# Mutations at a nanobody interface with YabP

The target is the sporulation protein YabP from an unclassified Candidatus Arthromitus. Its site comprises two strand segments and their adjoining loops, where hydrophobic side chains lie among charged ones.

Target sequence: MEHKKDNSTELTKKSNILLENRRNISISGVFEVLSFDDEKVTLNTVLKKLEIIGNNLKISKLDLKNGEISITGNINECRYLDDKKVKSEKSKFSLVKKLLGKNK

Starting nanobody: QVQLQESGGGLVQPGGSLRLSCAASGSIFGIYIMGWYRQVPGKERELVATILSNGYTSFADSARGRFTISRGNAKNTVYLQMNNLKPEDTAVYYCWSLRDGSTGSETWGQGTQVTVSS

In silico complex, binder last:
Amino acid sequence: MEHKKDNSTELTKKSNILLENRRNISISGVFEVLSFDDEKVTLNTVLKKLEIIGNNLKISKLDLKNGEISITGNINECRYLDDKKVKSEKSKFSLVKKLLGKNK
Amino acid sequence: QVQLQESGGGLVQPGGSLRLSCAASGSIFGIYIMGWYRQVPGKERELVATILSNGYTSFADSARGRFTISRGNAKNTVYLQMNNLKPEDTAVYYCWSLRDGSTGSETWGQGTQVTVSS
């Protein structure tokens, strides 16, 4: 993994998170910003969608050519969303069946 | 340098509507996010709405369902349509932009006053 050029393991899909003092979060491997408001920033990353939740959030650096973003504010949560969105569509179908009283 | 010019503020009665406009000029290449903040005297600026270069929009809870944000034909202009205005929406509204590719490349407009009062 730790190679001089970082090419031999094909871990080019790295996404790291550095959280400093709960006030600064830097994220690599970012493809795009999906949404931004002062309580939530949602990102597409090489490791799927990532939510940053907090207060007074502000994007202090955006460099998508290098896949980097820095966010300042009061950081409360940092979570990946990959399974819930896919399962949410299937869960909606299952939930409809439960409401009709046929699946449990 | 990016320059942002707001317009469309004013006085309106509760329940009314206003449309704010923001035109960007200068070195506008690489603008990735545009949006609106507002500030009530004695409080910090709060984010109201954003529109990203990919077309995604986001809203603060206080704005959701009443405000919309859109781009104009020139794509250097964004609009904030504010409907069903309430006295708590009274504030100075600032246009804001963020460029991709450099640290701290945000730009603020001068602000436009919105006053909701009977």

The structures and binding effects described here, however plausible, are computed rather than measured. Numbering is sequential along each chain and follows no antibody scheme.

Initially, the binder's CDR1 and CDR2 loops and nearby framework meet the target segment from Glu32 to Glu39. CDR3 lies mainly along the other segment, from Lys58 to Lys65. Each candidate is made from and compared with the working design, the best so far.

## L52D and R99K

Computed binding is much weaker with L52D and R99K. Binder Leu52 originally rests against target Val33, while binder Arg99 only grazes target Leu62. The candidate has no reliable placement and is dropped. A carboxylate beside valine may be costly, but the two effects cannot be separated.

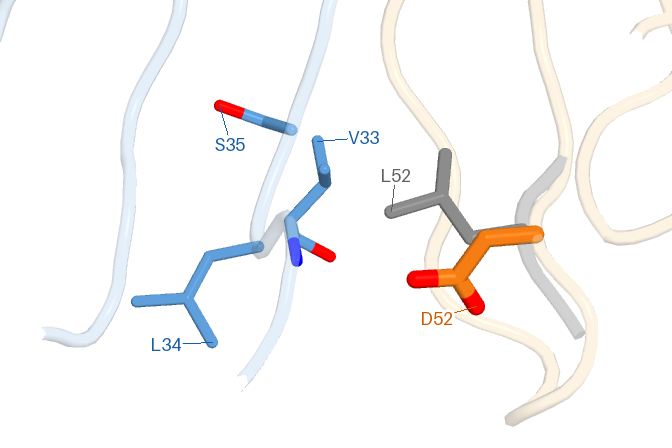
L52D is overlaid on the earlier pose near target Val33, Leu34 and Ser35, with the old side chain gray, the new one orange and target residues blue. Here and below, any dashes link polar atoms that lie close in one sampled model; the discussion ignores those that don't recur across predictions.

## I33K and S58F

I33K and S58F are predicted to impair binding severely. Before mutation, binder Ile33 lies against target Phe36, and binder Ser58 skims target Ser35 and Phe36. No dependable complex emerges afterward, perhaps because lysine puts charge into a nonpolar contact or phenylalanine crowds the strand. Neither is kept.

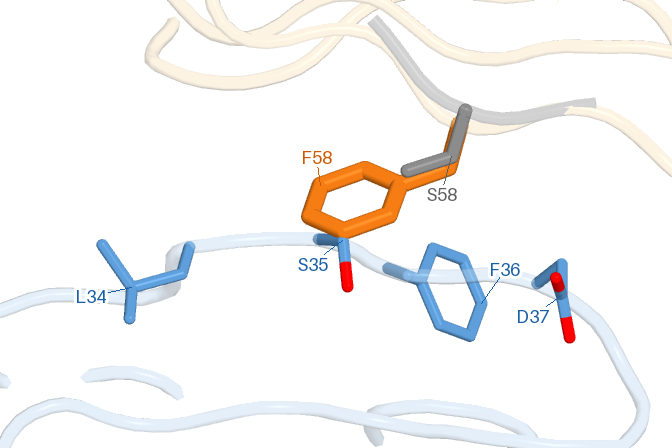
S58F is overlaid on the earlier pose beside target Leu34 to Asp37.

## Y32L and E106G

Checked in silico, Y32L with E106G looks about neutral. Binder Leu32 preserves the tyrosine's packing with target Leu62 and Leu64, but loses its packing and hydrogen bond with Val33. Binder Gly106 gives up the salt bridge to target Lys58. New contacts may compensate: binder Leu52 meets target Ser35, and binder Ser102 forms a backbone hydrogen bond with target Leu62. The starting sequence remains the working design.

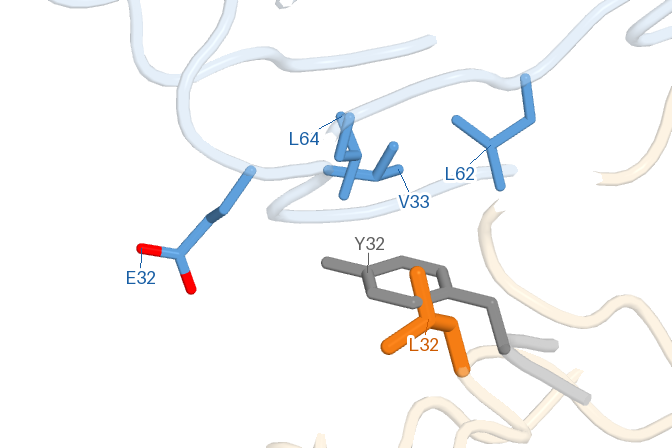
Y32L is shown with target Val33, Leu62 and Leu64.

## D100Q and G101F

The calculation for D100Q and G101F gives much weaker binding. Although close to the like charge of target Asp63, binder Asp100 contacts target Leu64 and hydrogen-bonds to its backbone. Binder Gly101 pairs backbone to backbone with target Leu62. Larger side chains may disturb this arrangement, but the candidate's position is uncertain, and it is set aside.

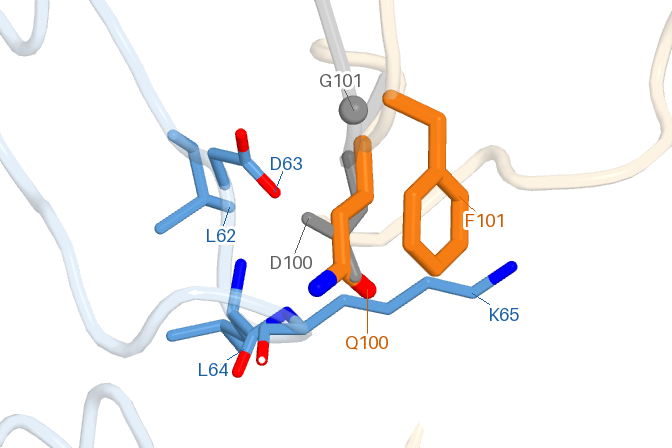
D100Q and G101F are overlaid on the earlier pose near target Leu62 to Lys65.

## Y32H and D100Y

Y32H and D100Y are expected to impair binding greatly. Binder Tyr32 spans both target segments, touching Val33, Leu62 and Leu64, while binder Asp100 holds the target backbone at Leu64. Altering both may loosen this shared patch, though no trustworthy geometry is available to show it. The pair is discarded.

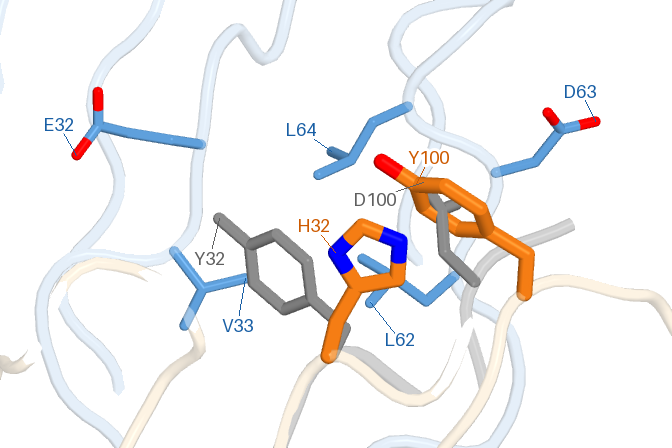
Y32H and D100Y are overlaid on the earlier pose near target Val33, Leu62 and Leu64.

## G101S and S102P

In silico, G101S with S102P looks like an upgrade. Binder Ser101 retains the backbone bond to target Leu62, and binder Pro102 packs against target Asp63, where the former serine only brushed Leu62. Binder Tyr37 and Ser105 gain contacts with target Lys58 and Lys61, respectively. Binder Tyr56 shifts from target Leu34 to Ser35, and binder Asn54 loses its hydrogen bond to target Glu32. Proline may help by restricting the loop's motion, though its effect is not isolated. Both mutations enter the working design.

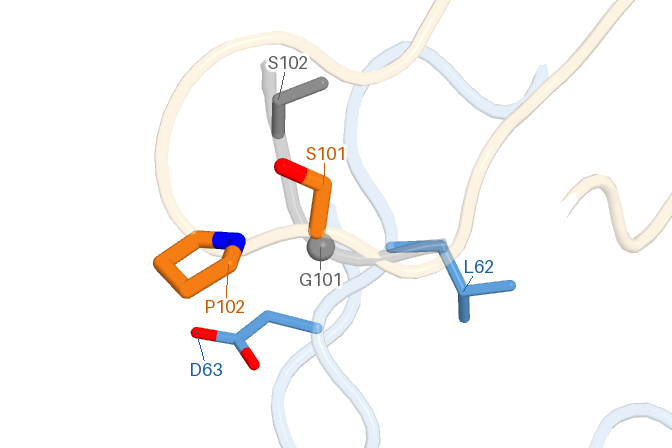
G101S and S102P are shown with target Leu62 and Asp63.

## L98D and D100P

Modelled binding is far weaker with L98D and D100P. Binder Leu98 normally sits against target Ile59 and Leu62, a nonpolar setting unlikely to suit aspartate. Proline constrains the backbone where binder Asp100 bonds to target Leu64. Either change could explain why the candidate finds no convincing placement, and neither is retained.

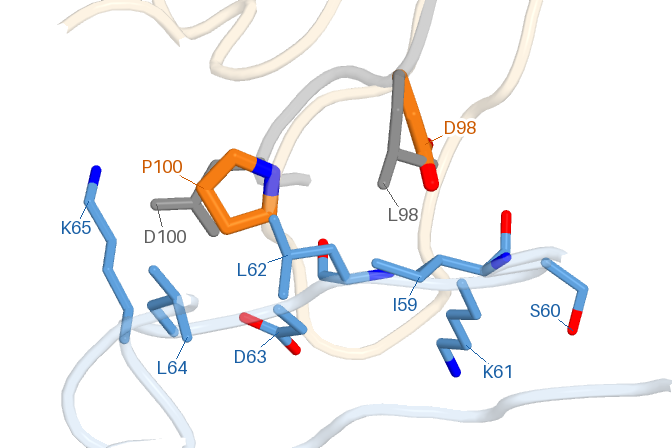
L98D and D100P are overlaid on the earlier pose along target Ile59 to Lys65.

## Y32M and D100M

Y32M and D100M are predicted to weaken binding sharply. Binder Tyr32 and Asp100 hydrogen-bond to the target backbone at Val33 and Leu64, respectively. Flexible, nonpolar methionines may reproduce neither their shapes nor their polar interactions. The new contacts remain uncertain, and the working design stands.

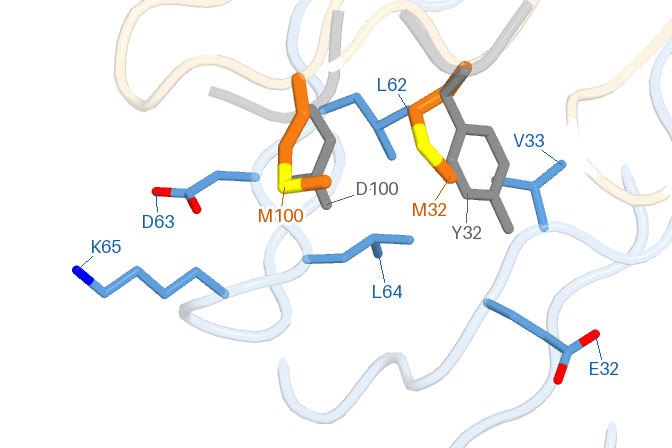
Y32M and D100M are shown with target Val33, Leu62 and Leu64.

## Y32L and E106Y

Assessed computationally, Y32L with E106Y looks like a large downgrade. Binder Leu32 still touches target Val33 and Leu62, but lacks the hydrogen bond and the Leu64 contact. Binder Tyr106 trades the salt bridge with target Lys58 for a hydrogen bond to the Ile59 backbone. Binder Tyr37 and Ser105 also lose contacts. Because Y32L is tolerated alongside E106G, the bulky Tyr106 is the likelier cause, although the backgrounds differ. The pair is dropped.

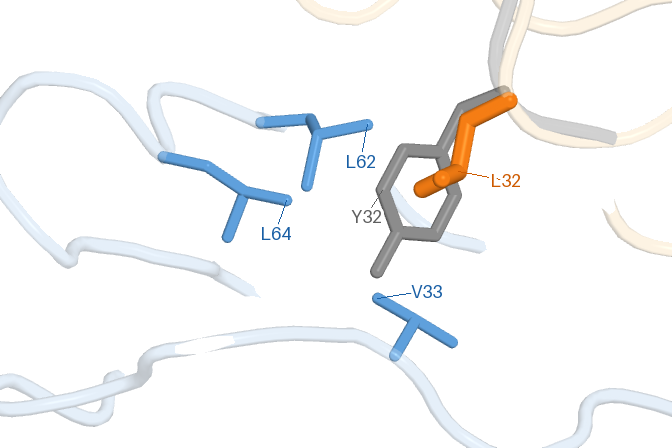
Y32L is shown near target Val33, Leu62 and Leu64, with the old binder overlaid on the new pose.

## Y32G and E106Y

Computation gives much weaker binding for Y32G and E106Y. Binder Gly32 loses the tyrosine's contacts and merely grazes target Phe36. The nanobody sits differently, with its Tyr106 packing against target Val33 and bonding to that backbone instead of pairing with Lys58. Removing a ring that spans both segments may permit this rearrangement. Neither mutation is kept.

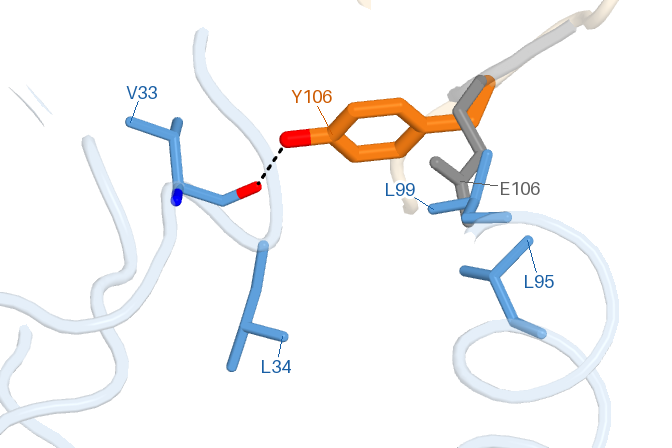
E106Y is shown near target Val33, Leu34, Leu95 and Leu99, with the old binder overlaid on the new pose.

## S58G and R99E

S58G and R99E are expected to improve binding. In the working design, binder Ser58 hydrogen-bonds to the backbone of target Phe36, whereas glycine only skims Phe36 and Asp37. Binder residue 99 remains marginal to target Leu62. Elsewhere, binder Arg64 gains a salt bridge to target Asp37, and binder Trp96 meets target Lys58, while the binder loses its Tyr32 hydrogen bond and packing by Tyr56 and Ser105. The benefit may be indirect, perhaps from glycine letting the surface resettle. Both mutations are carried forward.

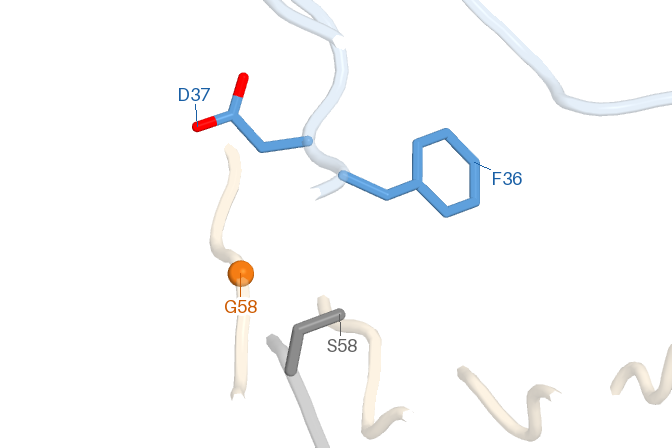
S58G is shown with target Phe36 and Asp37.

## L52Y and G104A

Checked in silico, L52Y with G104A appears to be a major downgrade. Binder residue 52 leaves target Val33 to pack against Phe36 and bond to its backbone. Binder Thr50 loses its own bond there, and the salt bridge from binder Arg64 disappears, suggesting that the larger ring displaces useful interactions. Binder Ala104 loses glycine's faint contacts with target Ser60 to Leu62, although binder Ser105 regains contact with that stretch. The candidate is set aside.

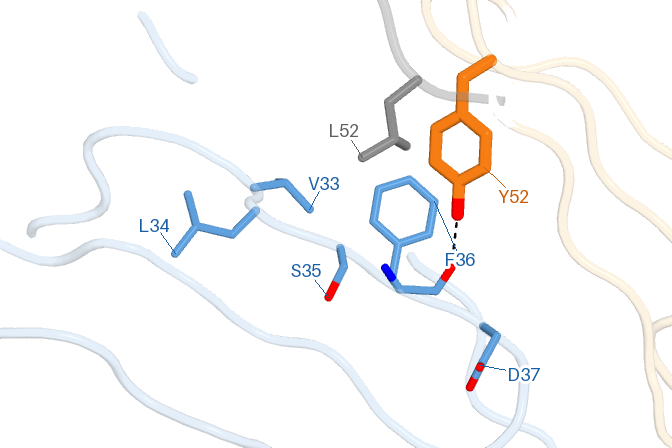
L52Y is shown along target Val33 to Asp37.

## S101G and P102S

Computed binding is essentially unaltered by S101G and P102S, which restore the starting residues. Binder Gly101 maintains the backbone bond to target Leu62. Binder Ser102 keeps a backbone hydrogen bond with target Lys61 and replaces proline's packing against Asp63 with another such bond. The earlier advantage of this pair of positions may therefore depend on context. The working design keeps Ser101 and Pro102.

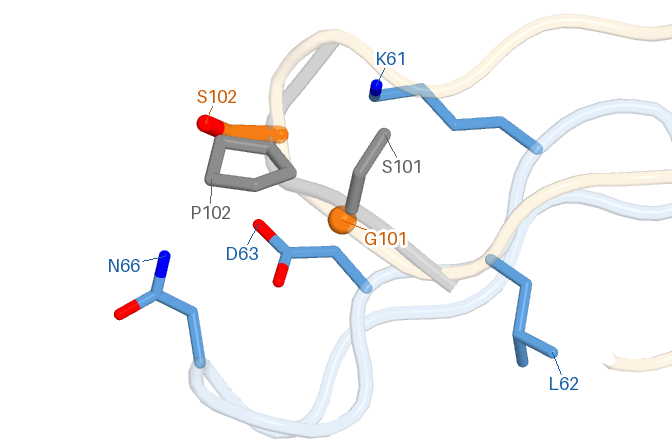
S101G and P102S are shown with target Lys61, Leu62 and Asp63.

## L52A and D100W

L52A and D100W are predicted to impair binding heavily. Alanine shortens the binder side chain that covers target Val33, while tryptophan adds bulk where binder Asp100 meets target Leu64. Lost packing and crowding are both plausible, but the complex is too uncertain to distinguish them. Neither mutation is adopted.

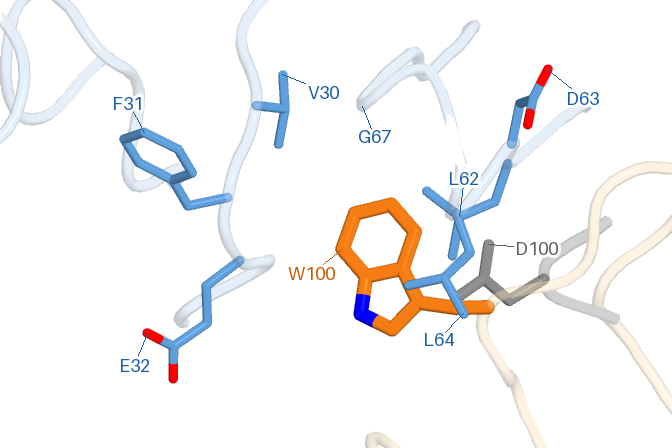
D100W is shown near target Phe31, Glu32 and Leu62 to Leu64.

## N54K and Y56S

In the model, N54K with Y56S looks like an upgrade. Binder Lys54 replaces asparagine's hydrogen bond to the target Val33 backbone with a salt bridge to Glu32. Binder Ser56 bonds to the backbone of target Leu34, a residue the tyrosine only brushed. Binder Tyr32 also recovers its bond to target Val33. Complementary charge and a small hydroxyl side chain appear to suit this strand, and both mutations join the working design.

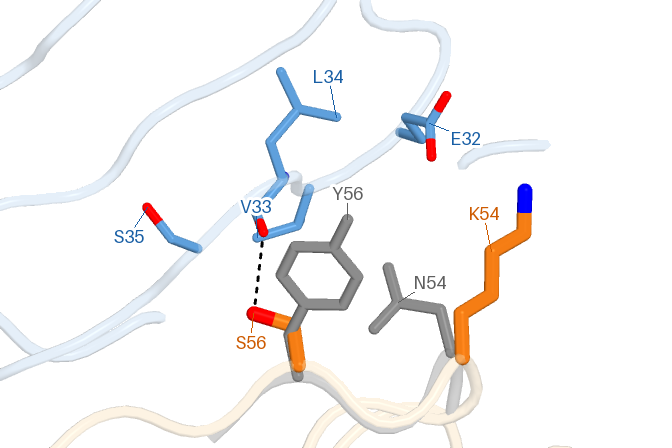
N54K and Y56S are shown along target Glu32 to Ser35.

## D100I and S101T

The prediction for D100I and S101T is much weaker binding. Binder Asp100 contacts target Leu62 and Leu64 and bonds to the latter's backbone, while binder Ser101 pairs with the target backbone at Leu62. Adjacent beta-branched residues may distort this part of the loop. The candidate cannot be placed reliably and is dropped.

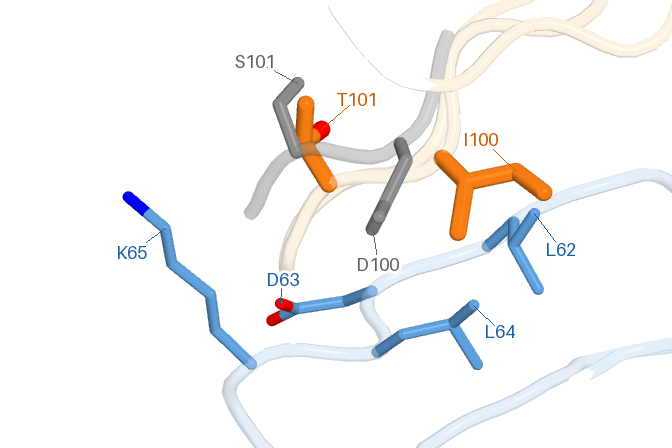
D100I and S101T are overlaid on the earlier pose near target Leu62 to Lys65.

## S101T and E106R

S101T and E106R are expected to reduce binding greatly. Binder Thr101 preserves the backbone bond to target Leu62. Binder Arg106 rests against target Ser60 and loses glutamate's salt bridge to Lys58. Bulk or repulsion near that lysine could be responsible, though threonine may also contribute. The working design is unchanged.

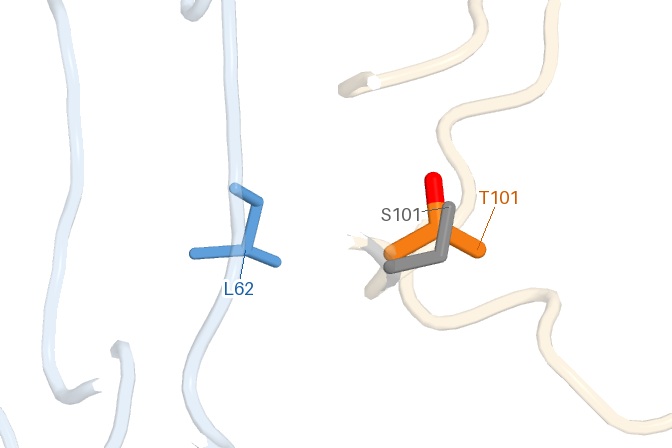
S101T is shown with target Leu62.

## F59K and L98V

Evaluated in silico, F59K with L98V looks like a large downgrade. Binder residue 59 still only grazes target Asp37 and Asp38, and binder Val98 meets target Ile59 and Leu62 as leucine does. These direct contacts do not explain the result, although the lost salt bridge between binder Arg64 and target Asp37 may contribute. Neither mutation is kept.

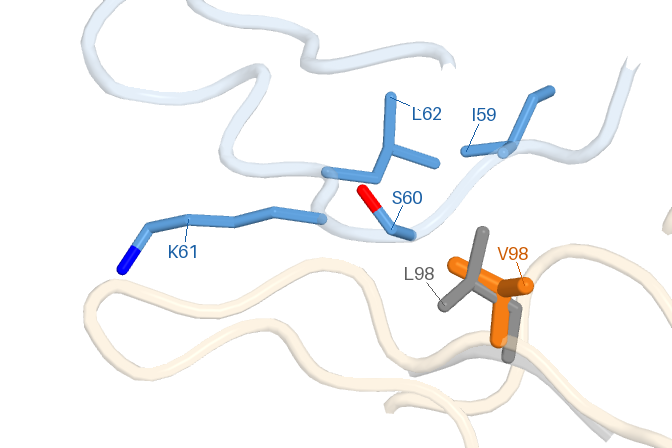
L98V is shown along target Ile59 to Leu62.

## Final design and target preferences

The best design overall carries N54K, Y56S, S58G, R99E, G101S and S102P. It is predicted to bind far better than the starting nanobody, and its interface is modelled with confidence.

Final sequence: QVQLQESGGGLVQPGGSLRLSCAASGSIFGIYIMGWYRQVPGKERELVATILSKGSTGFADSARGRFTISRGNAKNTVYLQMNNLKPEDTAVYYCWSLEDSPTGSETWGQGTQVTVSS

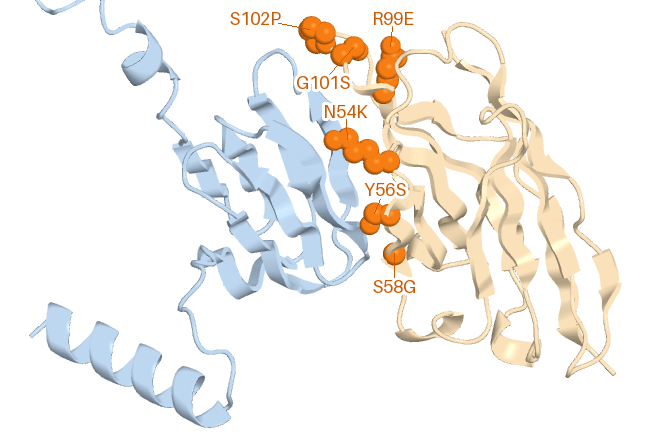
The whole final complex shows the target in pale blue and the binder in pale orange, with side chains that differ from the start as orange spheres.

The predictions favor a binder that covers the target's hydrophobic residues. Binder Ile33 and Trp96 meet target Phe36, binder Leu52 covers target Val33, and binder Leu98 meets target Ile59 and Leu62. An aromatic tyrosine at binder position 32 links both segments.

They also favor hydrogen bonds to the target backbone, supplied by binder Tyr32, Thr50, Ser56, Asp100 and a small residue, glycine or serine, at 101. Around these, complementary charges pair binder Lys54, Arg64 and Glu106 with target Glu32, Asp37 and Lys58, respectively. Binder Gly58 and Glu99 are favored together despite little direct contact.

Because the mutations come in pairs, preferences at single positions remain inferences. On the binder, the predictions argue against charge at hydrophobic positions 33, 52 and 98, large size changes at 52, and tyrosine or arginine at 106. They also favor leaving binder Asp100 in place despite the nearby target Asp63, since every candidate that replaces it fares far worse.